Scientist: The target is a YCII-related domain-containing protein from Bacillales: MKTYVAFLSMLDEEKSAQFRGEHLAYLEQMNKDGHIFAYGRFQDGSGGMVIYQAETLDEAKGYATADPFIKKGARKLDIKEWAMTPGAVQ

The starting nanobody is: EVQLVESGGGLVQPGGSLTLSCAASGFTVGPPYMAWYRQAPGKKRELVAGIISLGYPHYMDSVKGRFTISRDNAKNSVYLQMNSLRAEDTAVYYCARRVPPPGSRRGTYISWGQGTLVTVSS

The two are predicted to dock like this:
Amino acid sequence: MKTYVAFLSMLDEEKSAQFRGEHLAYLEQMNKDGHIFAYGRFQDGSGGMVIYQAETLDEAKGYATADPFIKKGARKLDIKEWAMTPGAVQ
Amino acid sequence: EVQLVESGGGLVQPGGSLTLSCAASGFTVGPPYMAWYRQAPGKKRELVAGIISLGYPHYMDSVKGRFTISRDNAKNSVYLQMNSLRAEDTAVYYCARRVPPPGSRRGTYISWGQGTLVTVSS
């Protein structure tokens, strides 16, 4: 199990507002399914970040590209494998 | 506790087609992440296609446009339609199910089928 960071940079503010509810519902379901380590928005409005758990980049891309924000063109996806070292927070 | 049984493998000529089936038993509520993996002799097991709980598929690049993953939740089954088969597609194909552990821990565990051999002779 590896960790993948999906950066969701702002592309379209109107679409982001329109699809935010579907995006949050998507992330809640993916979290229940065990695919998410953490997620959140950047407070400066530039976008957000979703951290997925997957075995391969192709799996993680499958998770990230199904996000309504990506499917509808509200955000730009950039995804990278992250050699995460866990911190003190559990 | 969950059992996955693959079927549909066999010997085909290049350019041929096969449909792989995976029947699940011991099923928990809700449609889990399901996937097909394959392992060629002397190689690591690799993802071929997956389908998330919401029904969206994804594929490795080399099979995109040739293979289709689908799911029938009423039959607890997952399928892989393989068209335009090539010698490089020869492998044991495994059905896999990925679910979170009981008790809402982070991560998932994976359950594997026994595999079904696909041979594409050139």

Where do they meet?

Colleague: On a largely helical surface. Numbering each chain sequentially, the binder's CDR2 covers target Tyr26, Tyr63 and Ala66, CDR1 meets target His35, and CDR3 and the framework approach an acidic patch, target Glu55 and Glu59. The structures and the effect of every replacement are inferred from computational predictions, not measured. Each mutant is compared with the best design so far, the reference.

Scientist: What do R98A and T108S do together?

Colleague: They make a poorer predicted binder. In CDR3, Arg98 forms salt bridges with target Glu55 and Glu59, and Thr108 rests against target Gly34. The mutant cannot be placed reliably. Alanine cannot pair with acids, a plausible cost, although neither replacement is isolated.

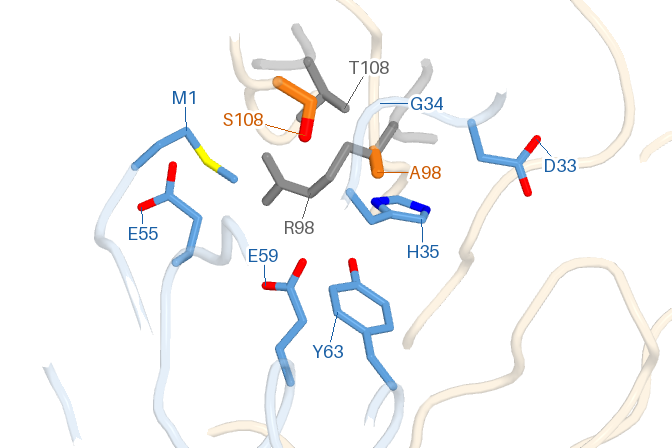
R98A and T108S near target Gly34, Glu55 and Glu59, with old side chains gray, new ones orange and target residues blue. The close-ups each come from a single predicted structure, whose polar contacts are dashed; the text follows the consensus of the predictions, so the two can differ.

Scientist: And S53M with Y56R, in CDR2?

Colleague: This too is a poorer predicted binder, with an uncertain position. Binder Ser53 hydrogen-bonds to target Asp33, while binder Tyr56 lies against target Ala66 and Lys71. Methionine lacks serine's hydroxyl, and arginine may repel the lysine.

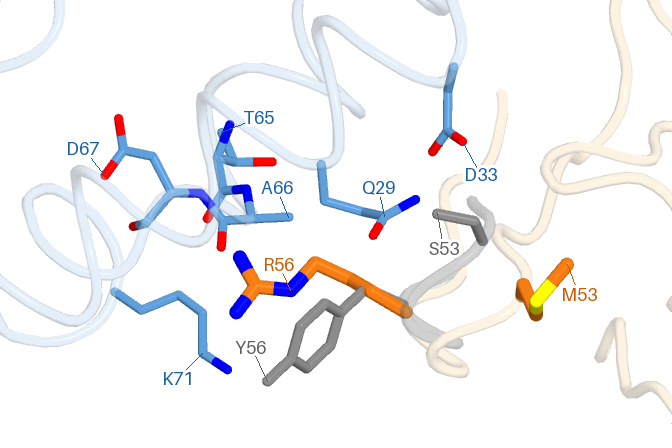
S53M and Y56R overlaid on the reference pose, near target Asp33, Ala66 and Lys71.

Scientist: What about P31D, in CDR1?

Colleague: It is a far better predicted binder and becomes the reference. Binder Pro31 has no consistent contact, and aspartate only grazes target Asp33, so the benefit may be indirect, perhaps from freeing the loop of proline's constraint. Binder Tyr37 gains a hydrogen bond to target Glu55, and binder Ile52 and Tyr56 gain packing, while binder Tyr33, His58 and Pro100 lose some.

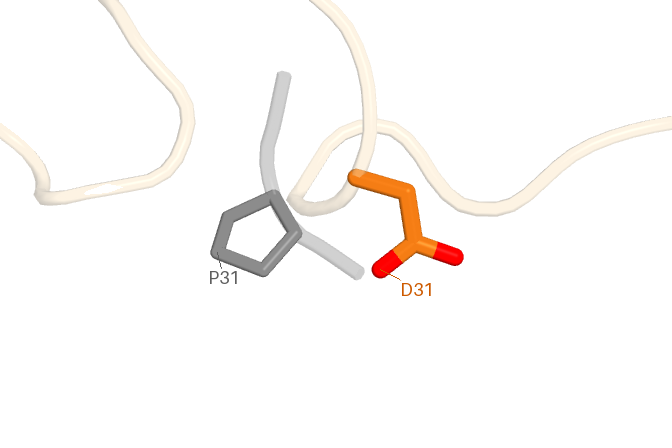
P31D, with no target residue close enough to draw.

Scientist: How does Y56M fare?

Colleague: The result is a far poorer predicted binder. Binder Tyr56 now sits against target Tyr26 and Ala66, and with methionine no dependable arrangement emerges. A flexible chain apparently cannot substitute for the flat, hydroxyl-bearing ring.

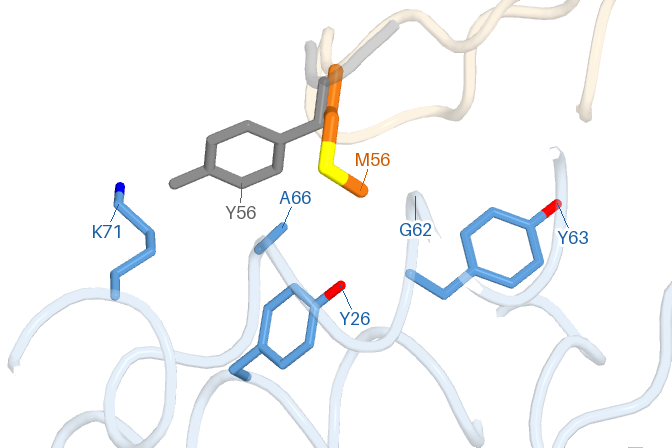
Y56M beside target Tyr26, Ala66 and Lys71.

Scientist: And R105L, in CDR3?

Colleague: As a predicted binder it is about equal, so the reference stays. Binder Arg105 hydrogen-bonds to target Asn31 and the backbone of target Ile36. Leucine merely brushes target Lys32, Gly34 and Gln53, while binder Leu47 gains contact with target Thr56. Those hydrogen bonds seem dispensable.

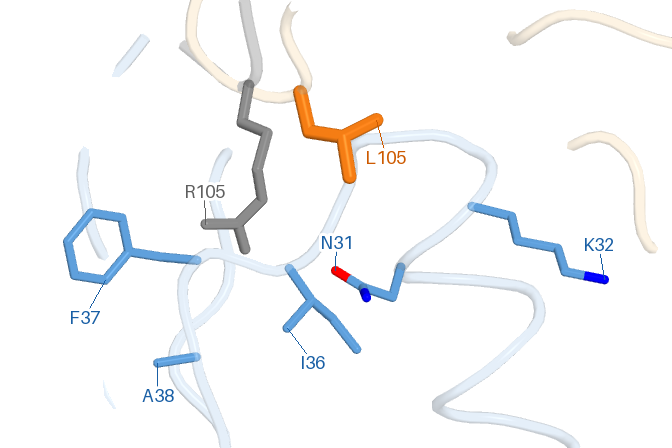
R105L near target Asn31, Lys32 and Ile36.

Scientist: What happens with L54N and H58K?

Colleague: That pair gives a far poorer predicted binder, with no trustworthy placement. In CDR2, Leu54 nestles against target Tyr26 and Gln29, and His58 against target Glu59. Asparagine may weaken nonpolar packing, and lysine may fit badly despite its complementary charge.

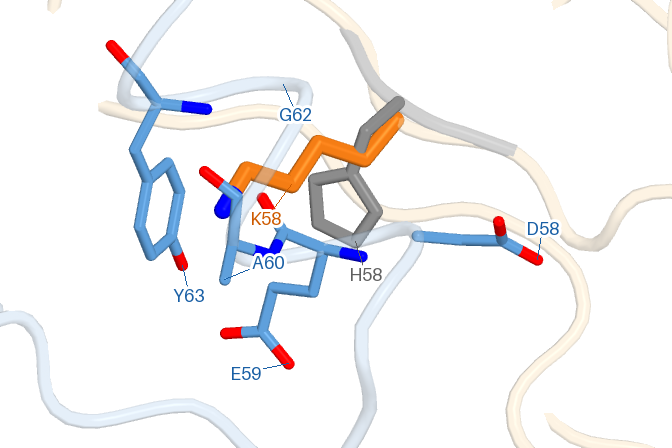
H58K overlaid on the reference pose, near target Asp58, Glu59 and Tyr63.

Scientist: What about Y33S with R98K?

Colleague: This mutant is a better predicted binder, and both replacements join P31D in the reference. Where binder Tyr33 leans on target His35, the smaller serine hydrogen-bonds to it. Binder Lys98 keeps the salt bridges to target Glu55 and Glu59. Binder Ile52 and His58 gain contact with target Tyr26 and Tyr63 respectively, while binder Arg105 loses its hydrogen bonds. Neither replacement can be credited alone.

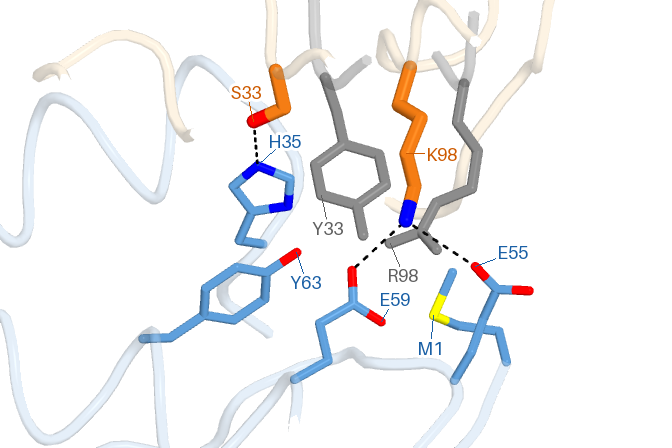
Y33S and R98K with target His35, Glu55 and Glu59.

Scientist: And H58Q with Y59F?

Colleague: Together they yield a poorer predicted binder. Glutamine retains histidine's contacts with target Glu59 and Tyr63 and adds target Gly62. Either ring at binder position 59 only skims target Asp58. The contacts do not explain the decline.

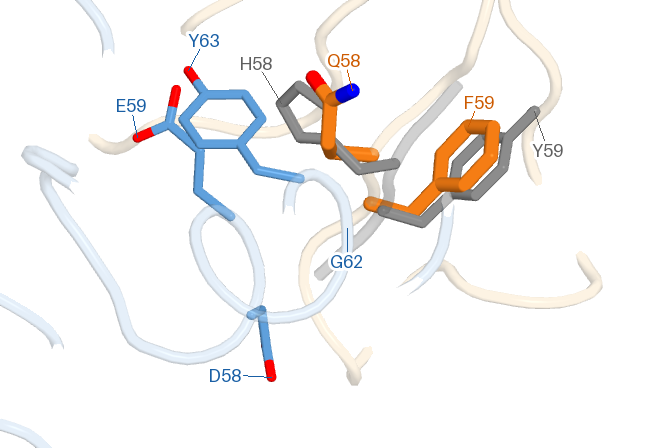
H58Q and Y59F near target Asp58, Glu59, Gly62 and Tyr63.

Scientist: How about H58K with R105D?

Colleague: A far poorer predicted binder results, its position unresolved. Binder His58 contacts target Glu59 and Tyr63, whereas binder Arg105 now hardly reaches the target. Lysine at 58 is shared with an earlier setback and so is suspect, but the charge reversal at 105 could also matter.

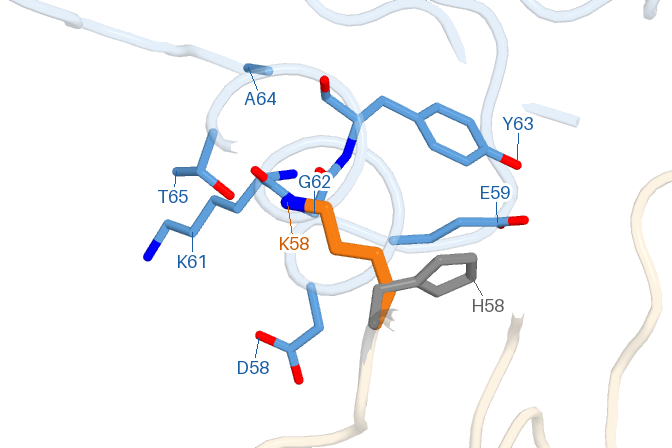
H58K overlaid on the reference pose, beside target Glu59, Gly62 and Tyr63.

Scientist: What do I52T and K98R do?

Colleague: They give a comparable predicted binder and are not kept. Binder Ile52 touches target Tyr26, Met30 and Tyr63, and threonine loses the first. Arginine keeps only the salt bridge to target Glu59. New hydrogen bonds from binder Ser53 to target Gln29 and Asp33 may compensate.

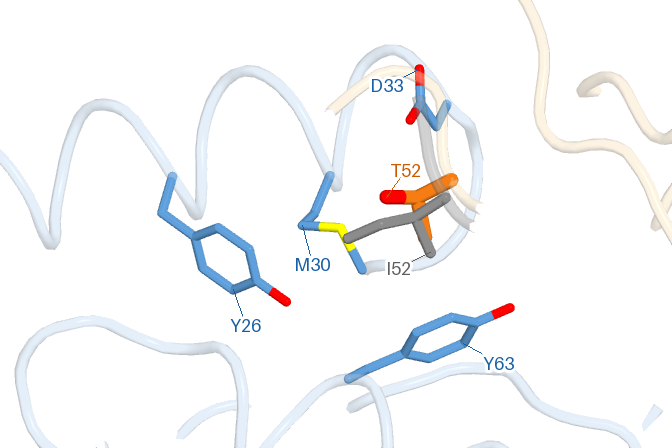
I52T among target Tyr26, Met30 and Tyr63.

Scientist: And I52V with R106L?

Colleague: It is neither a better nor a poorer predicted binder, so the reference stands. Valine also loses target Tyr26 while holding target Met30 and Tyr63. In CDR3, leucine lies against target Phe37 and Gln53 as Arg106 does, suggesting that this contact needs no charge.

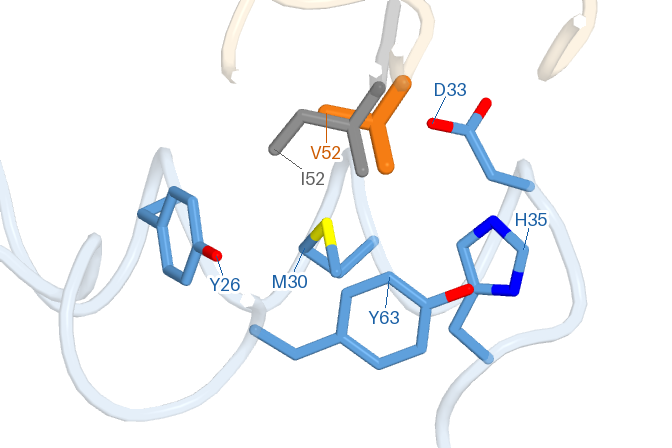
I52V with target Tyr26, Met30 and Tyr63.

Scientist: What about L54D with Y56F?

Colleague: That is a far poorer predicted binder, with no settled placement. Binder Leu54 covers target Tyr26 and Gln29, and binder Tyr56 meets target Ala66. Burying aspartate's charge beside an aromatic ring is probably costly, though losing tyrosine's hydroxyl may contribute.

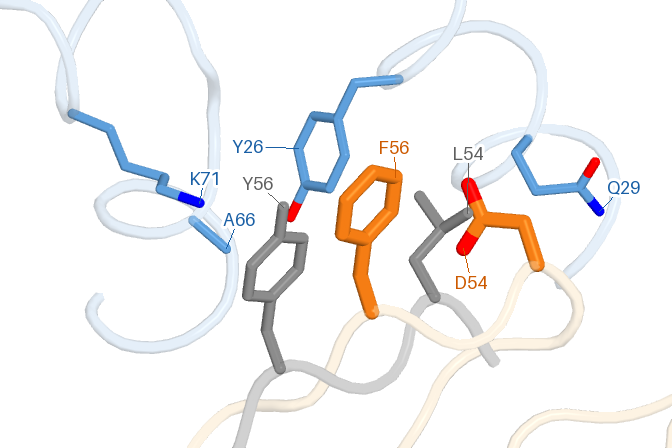
L54D and Y56F near target Tyr26, Gln29, Ala66 and Lys71.

Scientist: And L54N with R106I?

Colleague: These make a poorer predicted binder. Asparagine gives up leucine's packing and only grazes target Tyr26. Isoleucine preserves the contacts with target Phe37 and Gln53 and adds target Ile36, so binder position 54 seems the likelier cause.

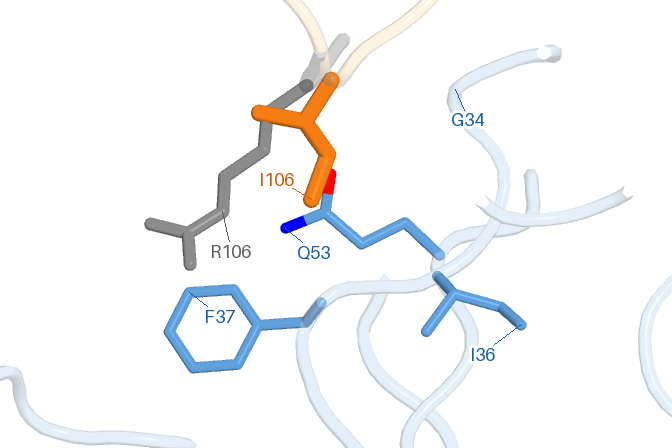
R106I beside target Ile36, Phe37 and Gln53.

Scientist: What does M34R do, in CDR1?

Colleague: It produces a poorer predicted binder. Neither side chain touches the target consistently, but contacts shift elsewhere: binder Pro100 leaves target Gly34 as binder Gly107 and Thr108 engage it. This position usually points into a nanobody's core, where a charge could disturb the fold.

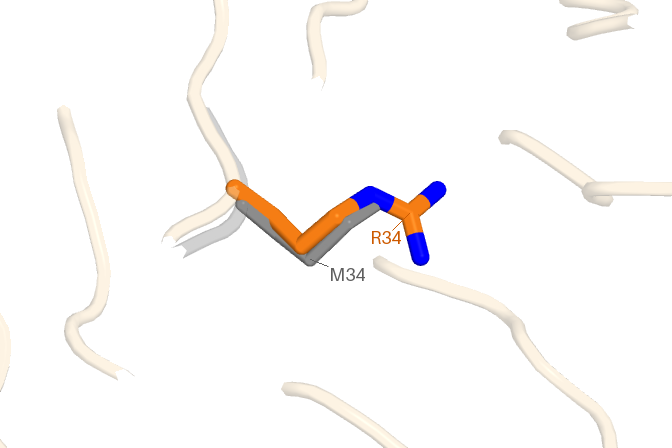
M34R, with no target residue near enough to show.

Scientist: How do S33Y and L54F fare?

Colleague: The mutant is a far poorer predicted binder. Tyrosine trades serine's hydrogen bond to target His35 for one to target Glu59 and adds packing, while phenylalanine keeps leucine's partners. Binder His58 loses target Tyr63, and binder Asp61 loses target Asp58. Perhaps the bulkier rings push neighboring surfaces apart.

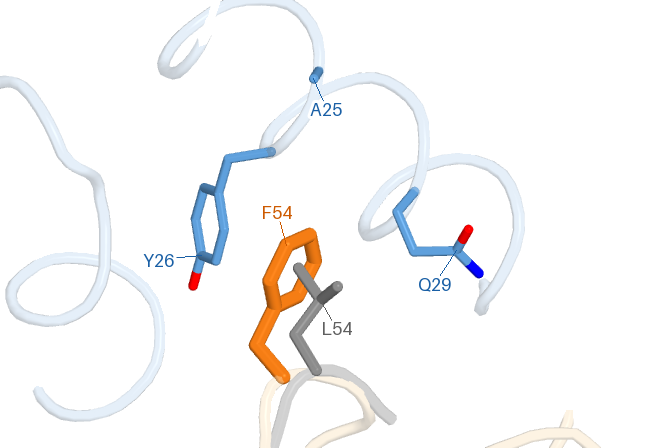
L54F near target Ala25, Tyr26 and Gln29.

Scientist: And H58N with T108I?

Colleague: They make a better predicted binder, and both enter the reference. Asparagine keeps histidine's contact with target Glu59 but releases target Tyr63. Binder Thr108 scarcely reaches target Met1, whereas isoleucine settles against target Met1 and Gly34. Added nonpolar surface may help, though the two effects are not separated.

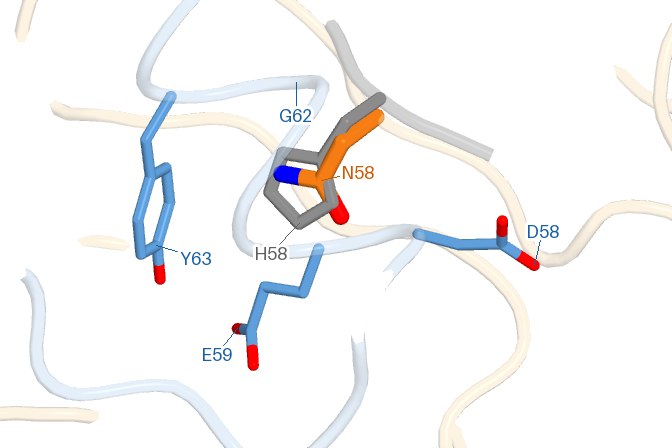
H58N near target Glu59, Gly62 and Tyr63.

Scientist: What about S53A with Y59N?

Colleague: This one is a far poorer predicted binder. Alanine loses serine's hydrogen bond to target Asp33, and asparagine loses tyrosine's faint contact with target Asp58. Binder Met60 moves against target Asp58 and Glu59 as binder Asn58 leaves the latter. The missing bond, the rearrangement or both could be responsible.

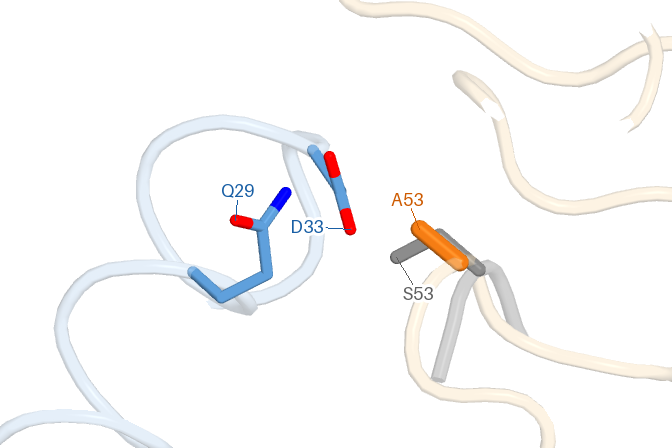
S53A beside target Gln29 and Asp33.

Scientist: And D31A with Y56L?

Colleague: The outcome is a far poorer predicted binder. Alanine skims target Asp33 just as aspartate does. Binder Tyr56 rests on target Ala66 and hydrogen-bonds to target Lys71, but leucine makes only glancing contacts, and binder Ile52 loses target Tyr26. That agrees with Y56M, though an indirect cost from D31A remains possible.

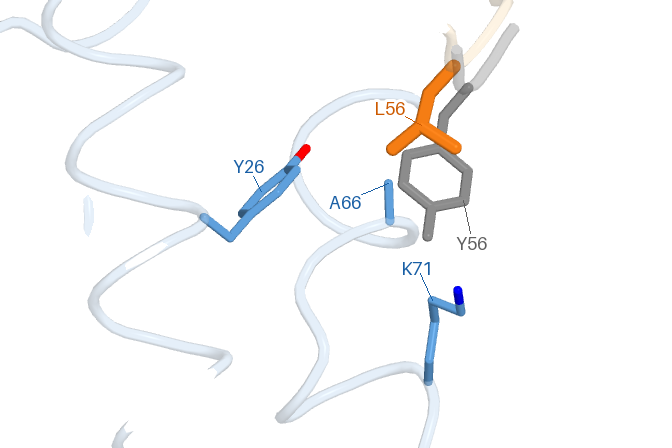
Y56L with target Tyr26, Ala66 and Lys71.

Scientist: What do N58K and P100Q do?

Colleague: They give a far poorer predicted binder that cannot be positioned with confidence. Binder Asn58 meets target Glu59, and binder Pro100 lies over target Asp33 and Gly34. Lysine at 58 again accompanies a large decline, but removing proline may also loosen CDR3.

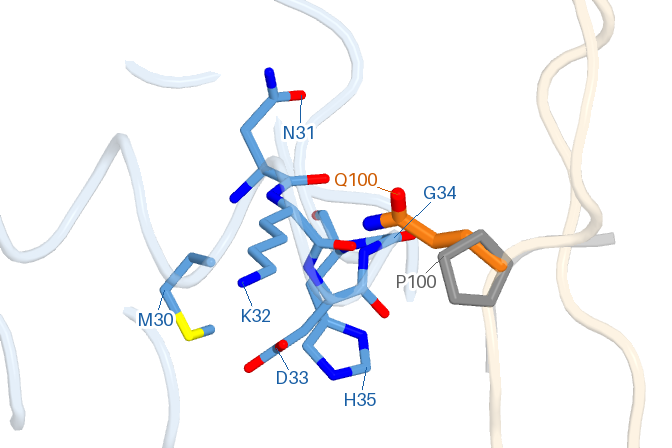
P100Q overlaid on the reference pose, near target Asp33, Gly34 and His35.

Scientist: Which design ranks highest overall?

Colleague: The one carrying P31D, Y33S, H58N, R98K and T108I. It is a far better predicted binder than the start, with a confidently modelled interface.

Its sequence is: EVQLVESGGGLVQPGGSLTLSCAASGFTVGDPSMAWYRQAPGKKRELVAGIISLGYPNYMDSVKGRFTISRDNAKNSVYLQMNSLRAEDTAVYYCARKVPPPGSRRGIYISWGQGTLVTVSS

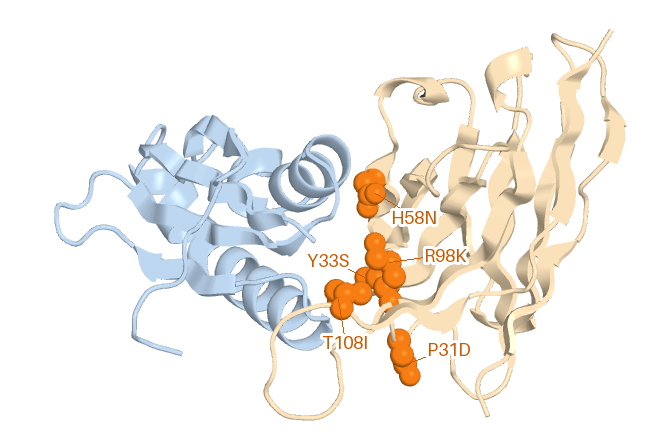
The whole final complex, target pale blue and binder pale orange, with side chains that differ from the start as orange spheres.

Scientist: So what does this target want from a binder?

Colleague: The predictions favor nonpolar packing from binder Ile52 and Leu54 across target Tyr26, Met30 and Tyr63, with smaller side chains tolerated at 52. Beside them, binder Tyr56 covers target Ala66 and bonds to target Lys71. Small hydroxyl-bearing residues suit binder positions 33 and 53, bonding to target His35 and Asp33 respectively. Target Glu55 and Glu59 call for a positive charge at binder position 98, supported by framework Tyr37 and Leu47, while binder Pro100 and Ile108 cover target Gly34.

In the binder, the predictions also favor aspartate over proline at 31, the only gain traced to a single replacement, and asparagine at 58 paired with isoleucine at 108. They disfavor methionine at 56 and arginine at 34. On the weaker evidence of paired replacements, they also disfavor polar residues at 54, lysine at 58, and bulky rings at 33 and 54 together.